Mutations in a minibinder against cyanophage Pam3 baseplate plug gp18

The starting design is an 89-residue minibinder directed at a cyanophage baseplate protein containing the Pam3 plug gp18 domain. The target sequence may represent just one domain of that protein.

Target: MGISTIPLRAIASQSVNVILAGQPCTIDLRQRGGRQYLSLSLNGTPICQGVLLVNRSAIVRAAYTGFIGDIAVIDTQGDDAPEYTGWGTRWFLAFNDAV

Starting design: SEEKLKKLLKFAKEMIEQAEIAARIYFADESESSGDKPKISAELTLVDNQLSLNFKVEKGKKSFTLKVKQDAEDVDAGDYDVEITMSDN

Modelled complex:
């Protein structure tokens, strides 16, 4: 069991099809008003939609969603919300499969 | 086409850098106790305007695999496929 990061591009909007712990997911990141928002779906079914990203807060939070694990943003240089230009250098999207 | 190739190569560089970071995080609790050096393999291919990266690190009982696919047609749209596999035996 472990924690890893999901690779992201330093761009304002992106959609990543990612398999996490055997789970086919889509992560959609969008920029609005200088802030990043995340939507997650599993097998095409929304798990969360339009979640404002902040540092070190679990995004899914609940086992009742059927999602195995959880996702959080990690700021490696402070305690700030992510800006898209810092994806992959300052801010990382972490996945923990042991939640 | 030539411009899209440059963008794909930039994307590949970014993904390799992040793959190294992702692996480093995954193996962080293993670095002192495992003893042996990690085995690292990476394969980058471009076939039919699709970039594919296959990155794997094995250390001790753990392995980390990252596979990335990016079509040249989608390079500006930010759409790509990733598979992350974490195995701990």
């Amino acid at each position: 069991m472990g924690i890893s990061t999901i690779p992201l591009r330093a761009i304002a909007s992106q959609s990543v099809n990612v398999i996490l712990a055997g789970q086919p997911c889509t992560i959609d990141l969008r920029q609005r008003g200088g802030r990043q928002y995340l939507s997650l779906s599993l097998n095409g079914t929304p798990i969360c939609q339009g979640v404002l990203l902040v540092n070190r807060s679990a995004i899914v939070r609940a086992a009742y969603t059927g999602f195995i694990g959880d996702i959080a943003v990690i700021d490696t240089q402070g305690d700030d919300a992510p800006e898209y230009t810092g994806w992959g250098t300052r801010w990382f999207l972490a996945f923990n499969d042991a939640v | 086409s030539e411009e899209k190739l440059k963008k794909l190569l930039k994307f590949a560089k970014e993904m390799i850098e992040q793959a190294e970071i992702a692996a480093r995080i995954y193996f962080a609790d293993e670095s002192e106790s495992s003893g042996d050096k990690p085995k690292i393999s990476a394969e980058l291919t471009l076939v039919d305007n699709q970039l594919s990266l296959n990155f794997k690190v094995e250390k001790g009982k753990k392995s980390f695999t990252l596979k990335v696919k990016q079509d040249a047609e989608d390079v500006d749209a930010g759409d790509y496929d990733v598979e992350i596999t974490m195995s701990d035996n």

All structures and effects described here are unverified predictions from a structural model, not measurements.

The binder's fourth strand pairs with a target strand, with binder Gly78, Tyr80, Val82 and Ile84 making backbone hydrogen bonds to target Ser15, Asn17 and Ile19. The binder's first helix lies along the target's N-terminal stretch, from Gly2 to Arg9. Target Pro7 is a meeting point for binder Met15, Gln18, Leu66 and Val82. Each trial mutates the best design so far, called the template.

Trial 1. With p.Ala22Ser/p.Val82Thr applied, binding to the target is presumably reduced. In the template, binder Ala22 rests on target Thr5 and hydrogen-bonds through its backbone to Ser4, while binder Val82 nestles against target Pro7, Val16 and Val18. The variant has no reliable placement. Threonine keeps valine's shape but may bury a hydroxyl among nonpolar groups, though the serine could also be responsible.

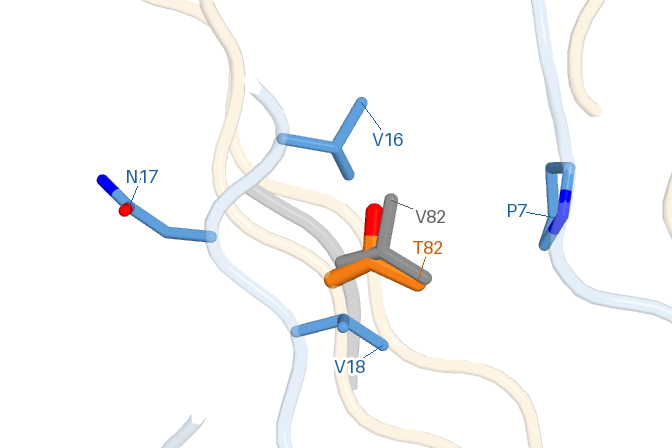
The binder's p.Val82Thr near target Pro7, Val16 and Val18, with the old side chain gray, the new one orange and target residues blue. The close-ups each come from a single predicted structure, whose polar contacts are dashed; the description keeps to bonds found in a majority of the models.

Trial 2. Relative to the template, p.Ala22Tyr/p.Tyr26Trp seems to strongly disfavor complex formation. Both mutations enlarge the face of the binder's first helix, where Ala22 meets target Ser4 and Thr5, and Tyr26 covers target Gly2. No dependable complex emerges, perhaps because the added bulk holds the helix away from the target.

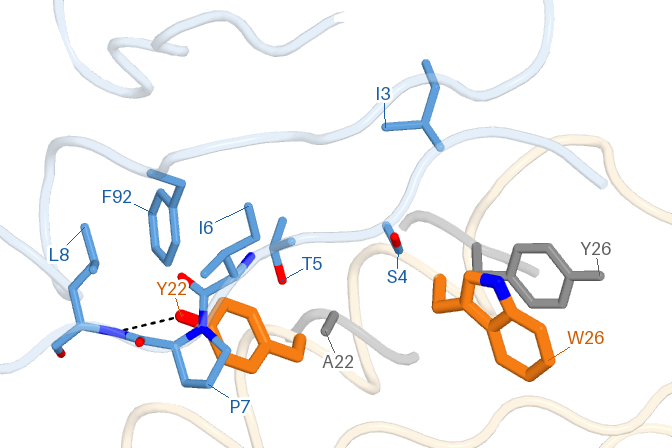
The binder's p.Ala22Tyr/p.Tyr26Trp near target Ile3, Ser4 and Thr5.

Trial 3. Relative to the template, p.Leu66Met/p.Val75Ile makes the predicted interaction stronger. Met66, in the binder's third strand, touches target Pro7 as leucine does. Ile75, in its second helix, keeps the backbone hydrogen bond to target Arg9. Flexible methionine and larger isoleucine may fill space better, but the unchanged contacts do not explain the gain. Both mutations enter the template.

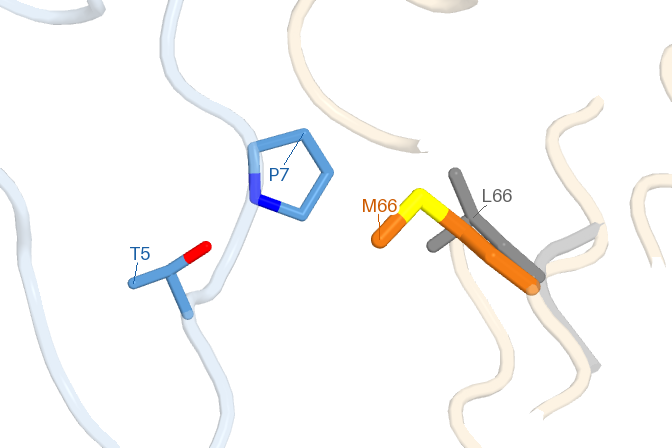
The binder's p.Leu66Met near target Thr5 and Pro7.

Trial 4. Here p.Gln18His/p.Glu83Asp sharply lowers predicted binding. Gln18, in the binder's first helix, touches target Pro7, Leu8 and Gly88 and hydrogen-bonds to the Leu8 backbone. Histidine keeps only the Pro7 contact, and binder Ala22 loses its bond to target Ser4. Binder Asp83 still meets target Ile19. The lost contacts suggest that a ring cannot reproduce the reach of glutamine's amide.

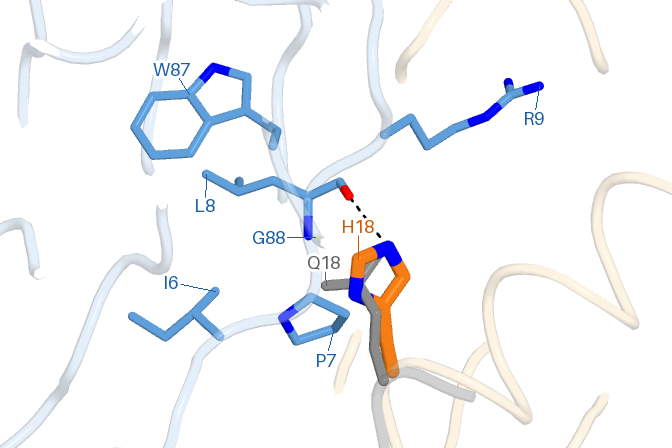
The binder's p.Gln18His near target Pro7, Leu8 and Gly88.

Trial 5. In the p.Ile84Trp/p.Asp88Met variant, modelled recognition of the target is far poorer than in the template. Binder Ile84 sits against target Ile6 and Val18 within the strand pairing, whereas binder Asp88 only grazes target Met1. The variant's position is unresolved. Crowding by tryptophan seems the likelier cause, given how peripheral the other site is.

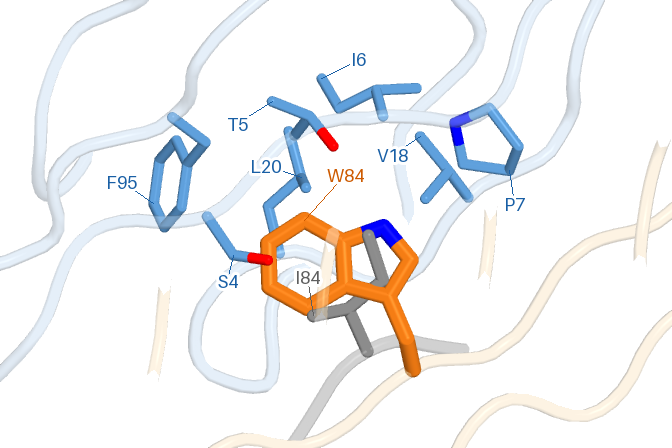
The binder's p.Ile84Trp near target Ile6, Val18 and Leu20.

Trial 6. With p.Ala22Glu/p.Val82Leu applied, binding is presumably much reduced. The model finds no convincing arrangement. Glutamate brings length and charge to the binder site beside target Ser4 and Thr5. Leucine stays nonpolar but branches farther out than valine, which may fit poorly against target Pro7, Val16 and Val18.

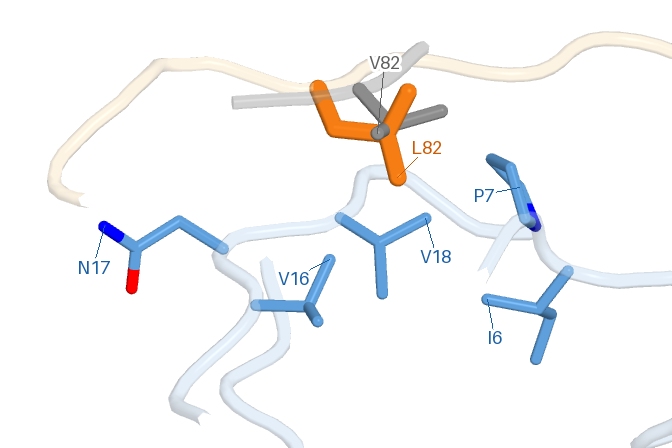
The binder's p.Val82Leu, laid onto the earlier design's pose, near target Pro7, Val16 and Val18.

Trial 7. Relative to the template, p.Tyr26Phe/p.Glu83Lys seems to leave complex formation essentially unaffected. Binder Phe26 still covers target Gly2, suggesting that the hydroxyl is dispensable. Binder Lys83 lies against target Ile19 despite the reversed charge, probably using its hydrocarbon stem as glutamate does. Neither mutation is kept.

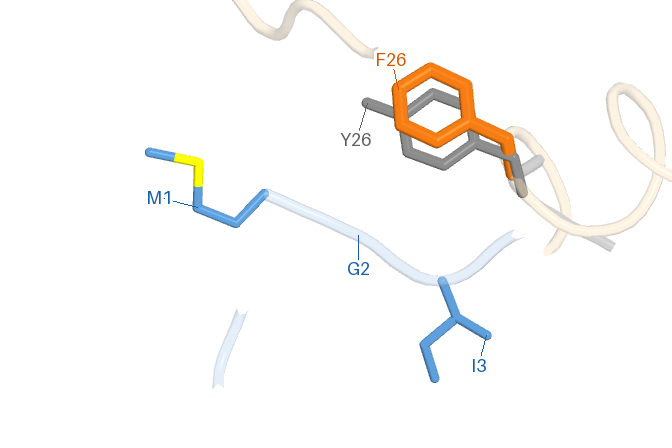
The binder's p.Tyr26Phe near target Met1, Gly2 and Ile3.

Trial 8. Relative to the template, p.Phe11Val/p.Gln18Glu makes the predicted interaction much weaker. Valine removes the first-helix ring that leans on target Arg9. Glutamate matches glutamine's size but lacks its hydrogen-bond donor, which may matter beside the target's Leu8 backbone. With no trustworthy pose, either explanation remains possible.

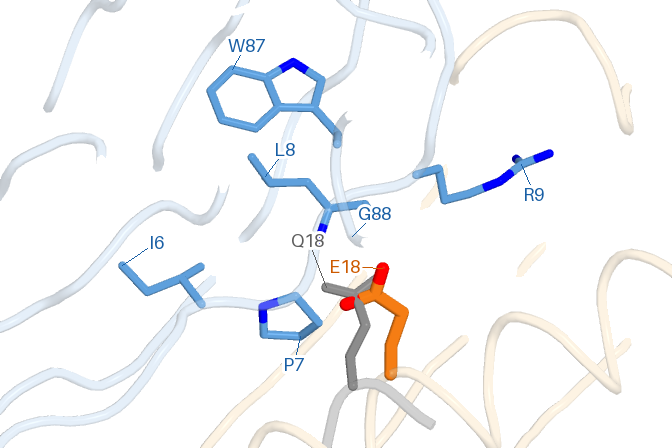
The binder's p.Gln18Glu near target Pro7, Leu8 and Arg9.

Trial 9. Here p.Gln18Val/p.Asp79Tyr greatly lowers predicted binding. Binder Asp79, on the fourth strand, only brushes target Ser15 and Asn17, while binder Gln18 is closely engaged. The variant cannot be placed with confidence. Valine's side chain cannot hydrogen-bond to target Leu8 and suits helices less well, making it the more plausible liability.

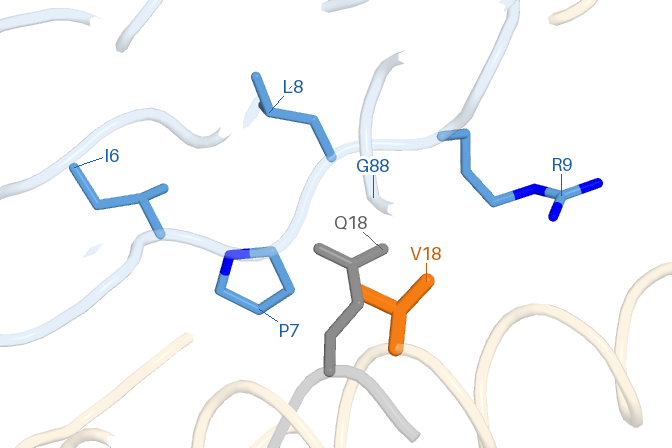
The binder's p.Gln18Val near target Pro7, Leu8 and Gly88.

Trial 10. In the p.Phe11Val/p.Ile21Phe variant, predicted recognition is much poorer than in the template. The binder's first helix gives up the ring that meets target Arg9 and gains one where Ile21 touches target Phe92. No reliable binding mode results. Both trials that shrink binder Phe11 fare badly, though neither isolates it.

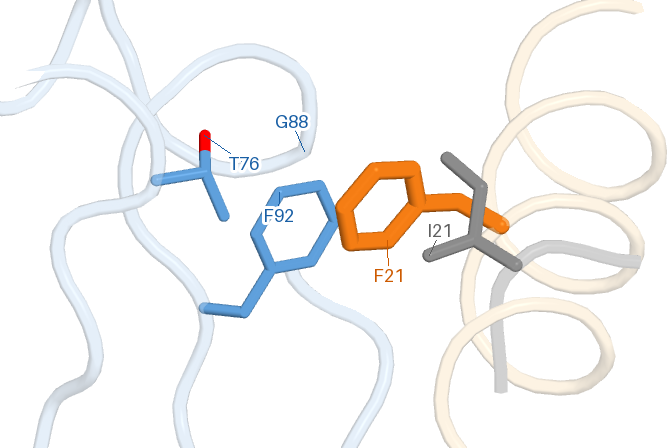
The binder's p.Ile21Phe near target Thr76, Gly88 and Phe92.

Trial 11. With p.Glu43Ser/p.Ile84Leu applied, binding is presumably enhanced. Binder Leu84 keeps the backbone pairing with target Ile19 but trades contact with Ile6 and Val18 for Leu20, so its different branching may suit this nonpolar patch. Position 43, in the binder's first strand, has no persistent target contact before or after, although an indirect contribution is possible. Both mutations are carried forward.

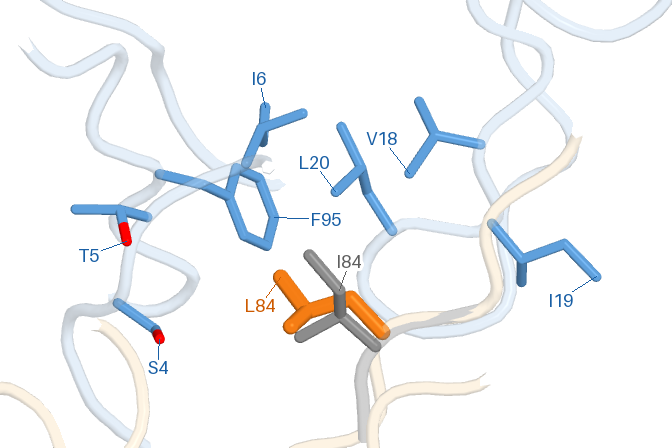
The binder's p.Ile84Leu near target Ile6, Val18, Ile19 and Leu20.

Trial 12. Relative to the template, p.Asp79Lys/p.Glu83Ile seems to strongly favor complex formation. Binder Lys79 skims target Ser15, as aspartate does. Binder Ile83 gives target Ile19 a wholly nonpolar partner, and its β-branched shape suits a strand. This chemistry, or the removal of negative charge, may account for the gain. The contacts alone do not, as binder Ala22 loses touch with target Thr5 and binder Leu84 with target Leu20. The variant becomes the template.

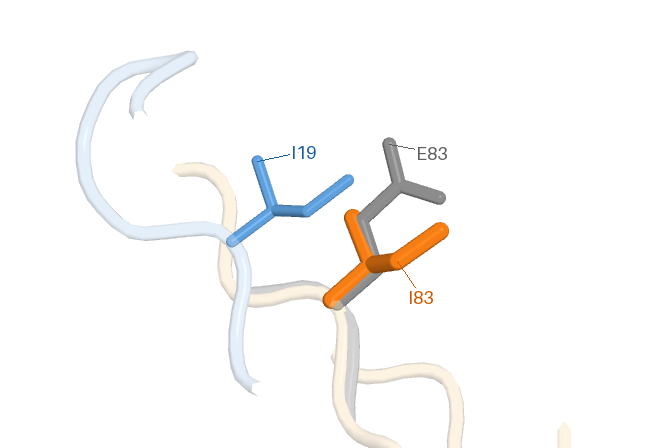
The binder's p.Glu83Ile beside target Ile19.

Trial 13. Relative to the template, p.Tyr26Phe/p.Ala77Ser makes the predicted interaction neither appreciably stronger nor weaker. Binder Phe26 again preserves the contact with target Gly2, while position 77 in the second helix has no steady target partner as either residue. The ring appears sufficient at binder position 26. The template stays unchanged.

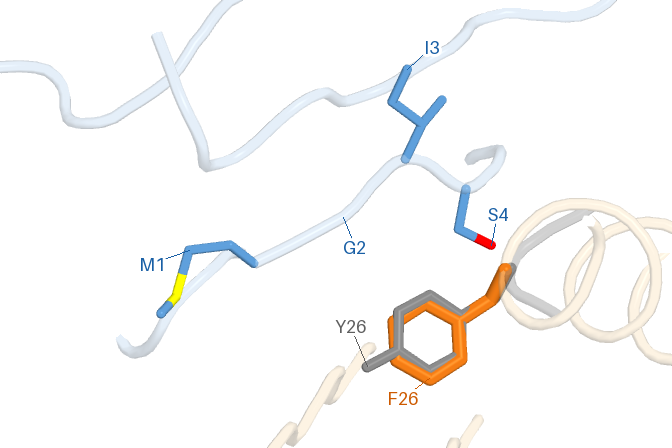
The binder's p.Tyr26Phe near target Gly2, Ile3 and Ser4.

Trial 14. Here p.Asp29Ser/p.Leu84Ile steeply lowers predicted binding. Binder Asp29 lies in a loop without lasting target contact, and binder Leu84 pairs through its backbone with target Ile19. The variant's placement is uncertain. Earlier templates accommodate isoleucine at this site, so the loss may reflect its changed surroundings or an effect of serine on the loop. The contacts cannot settle this.

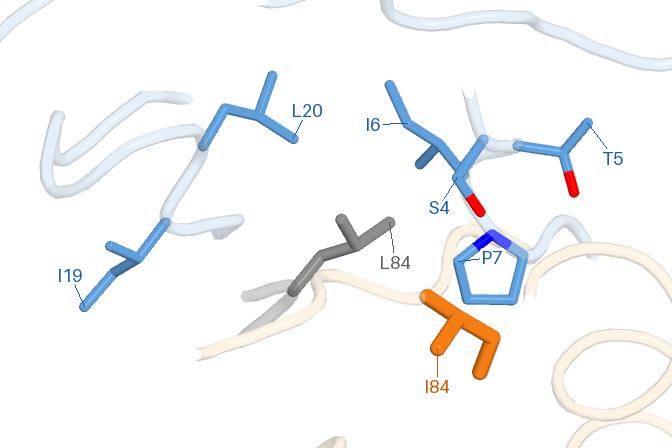
The binder's p.Leu84Ile, laid onto the earlier design's pose, near target Ile6, Ile19 and Leu20.

Trial 15. In the p.Glu14Asp/p.Ala22Gly variant, modelled recognition is far poorer than in the template. The binder shifts on the target. Its position 14 loses a light touch on target Arg9 and Ala10, and position 22 loses the backbone bond to target Ser4. Both new residues favor helices less than those they replace, so the first helix may be loosened.

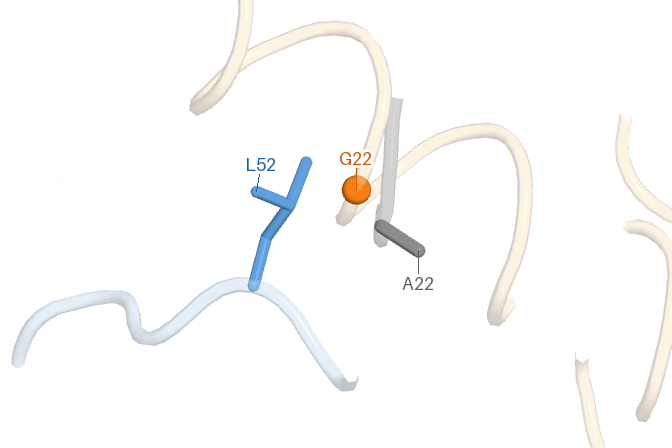
The binder's p.Ala22Gly near target Leu52, with the old binder laid onto the new pose.

Trial 16. With p.Val82Ile/p.Met86Thr applied, binding is presumably greatly reduced. Binder Ile82 retains all of valine's contacts. Further along the strand, binder Met86 reaches target Gly2, Ile3, Ser4, Phe95 and Asp97, whereas threonine merely grazes target Met1. Binder Ala22 regains target Thr5 but loses its bond to Ser4. Losing methionine's long side chain is the likelier cause.

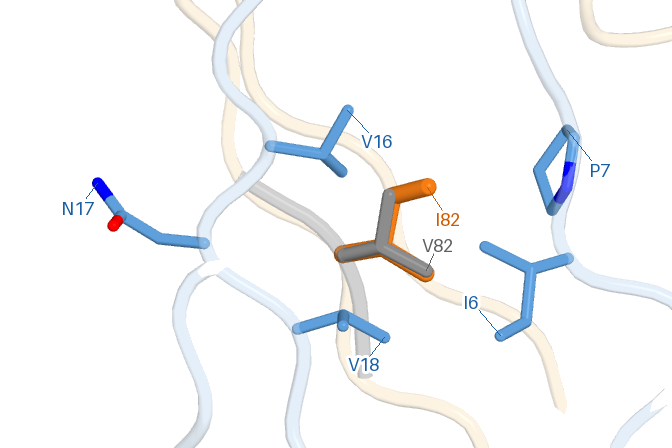
The binder's p.Val82Ile near target Pro7, Val16 and Val18.

Trial 17. Relative to the template, p.Phe64Leu/p.Asp81Ser seems to leave complex formation about the same. Position 64, in the binder's third strand, barely reaches target Ser4 either way. Binder Ser81 gives up aspartate's hydrogen bond to target Asn17, while binder Leu84 recovers contact with target Leu20. That bond appears expendable, or its loss is offset. Neither mutation is retained.

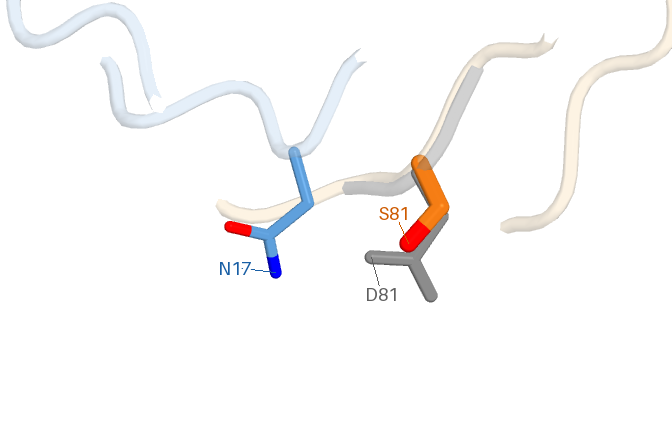
The binder's p.Asp81Ser beside target Asn17.

Trial 18. Relative to the template, p.Leu44Ile/p.Val68Gly makes the predicted interaction weaker. Neither site, in the binder's first and third strands, steadily contacts the target. Binder Met86 nevertheless loses target Gly2 and Ile3, while binder Ala22 and Tyr80 gain packing on target Thr5 and Gln14, respectively. Glycine may weaken the sheet that supports the interface.

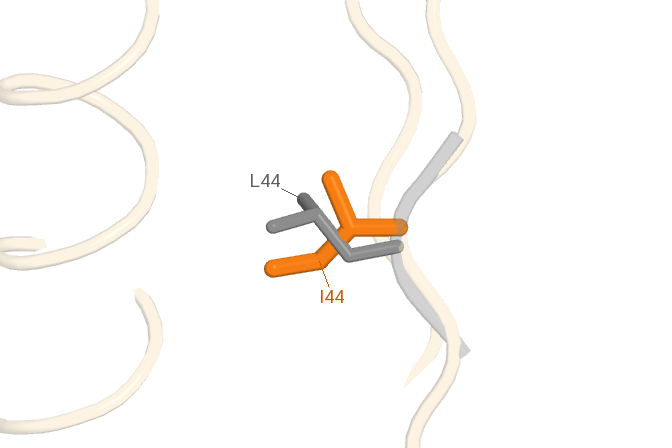
The binder's p.Leu44Ile, with no target residue close enough to be drawn.

The best design overall comes from trial 12 and carries p.Glu43Ser/p.Leu66Met/p.Val75Ile/p.Asp79Lys/p.Glu83Ile/p.Ile84Leu. Its interface is confidently modelled, and its predicted binding is far better than at the start.

Final design: SEEKLKKLLKFAKEMIEQAEIAARIYFADESESSGDKPKISASLTLVDNQLSLNFKVEKGKKSFTMKVKQDAEDIDAGKYDVILTMSDN

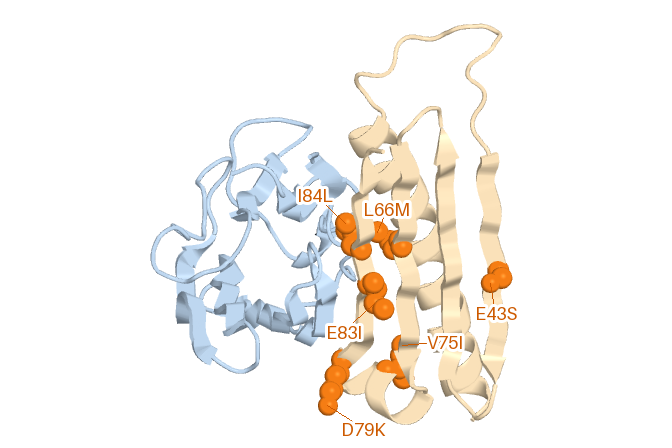
The final complex, with the target pale blue, the binder pale orange and side chains that differ from the start as orange spheres.

For this target, the predictions favor a binder strand paired with target Ser15 to Ile19 and a helix along the target's N-terminal stretch. Because mutations come in pairs, individual preferences remain inferences. On the strand, the favored side chains are nonpolar and fitted to their sites: compact Val82 against target Pro7, Val16 and Val18, Ile83 against target Ile19, Leu84 beside it, and long Met86 reaching target Phe95. Binder Tyr80, never mutated, hydrogen-bonds to target Gln14 and the backbone of Pro7 and Arg9, and the neighboring binder position 79 accepts lysine.

On the helix, the predictions favor Phe11 against target Arg9, the amide of Gln18 at the target's Leu8 backbone, small Ala22 beside target Ser4, and tyrosine or phenylalanine at position 26 over target Gly2. Binder Met66 and Ile75 add nonpolar packing on target Pro7 and Arg9, respectively. They argue against replacing binder Gln18, Ala22 or Val82, shortening Phe11 or Met86, placing tryptophan at position 84, or introducing glycine into the helix or its supporting sheet.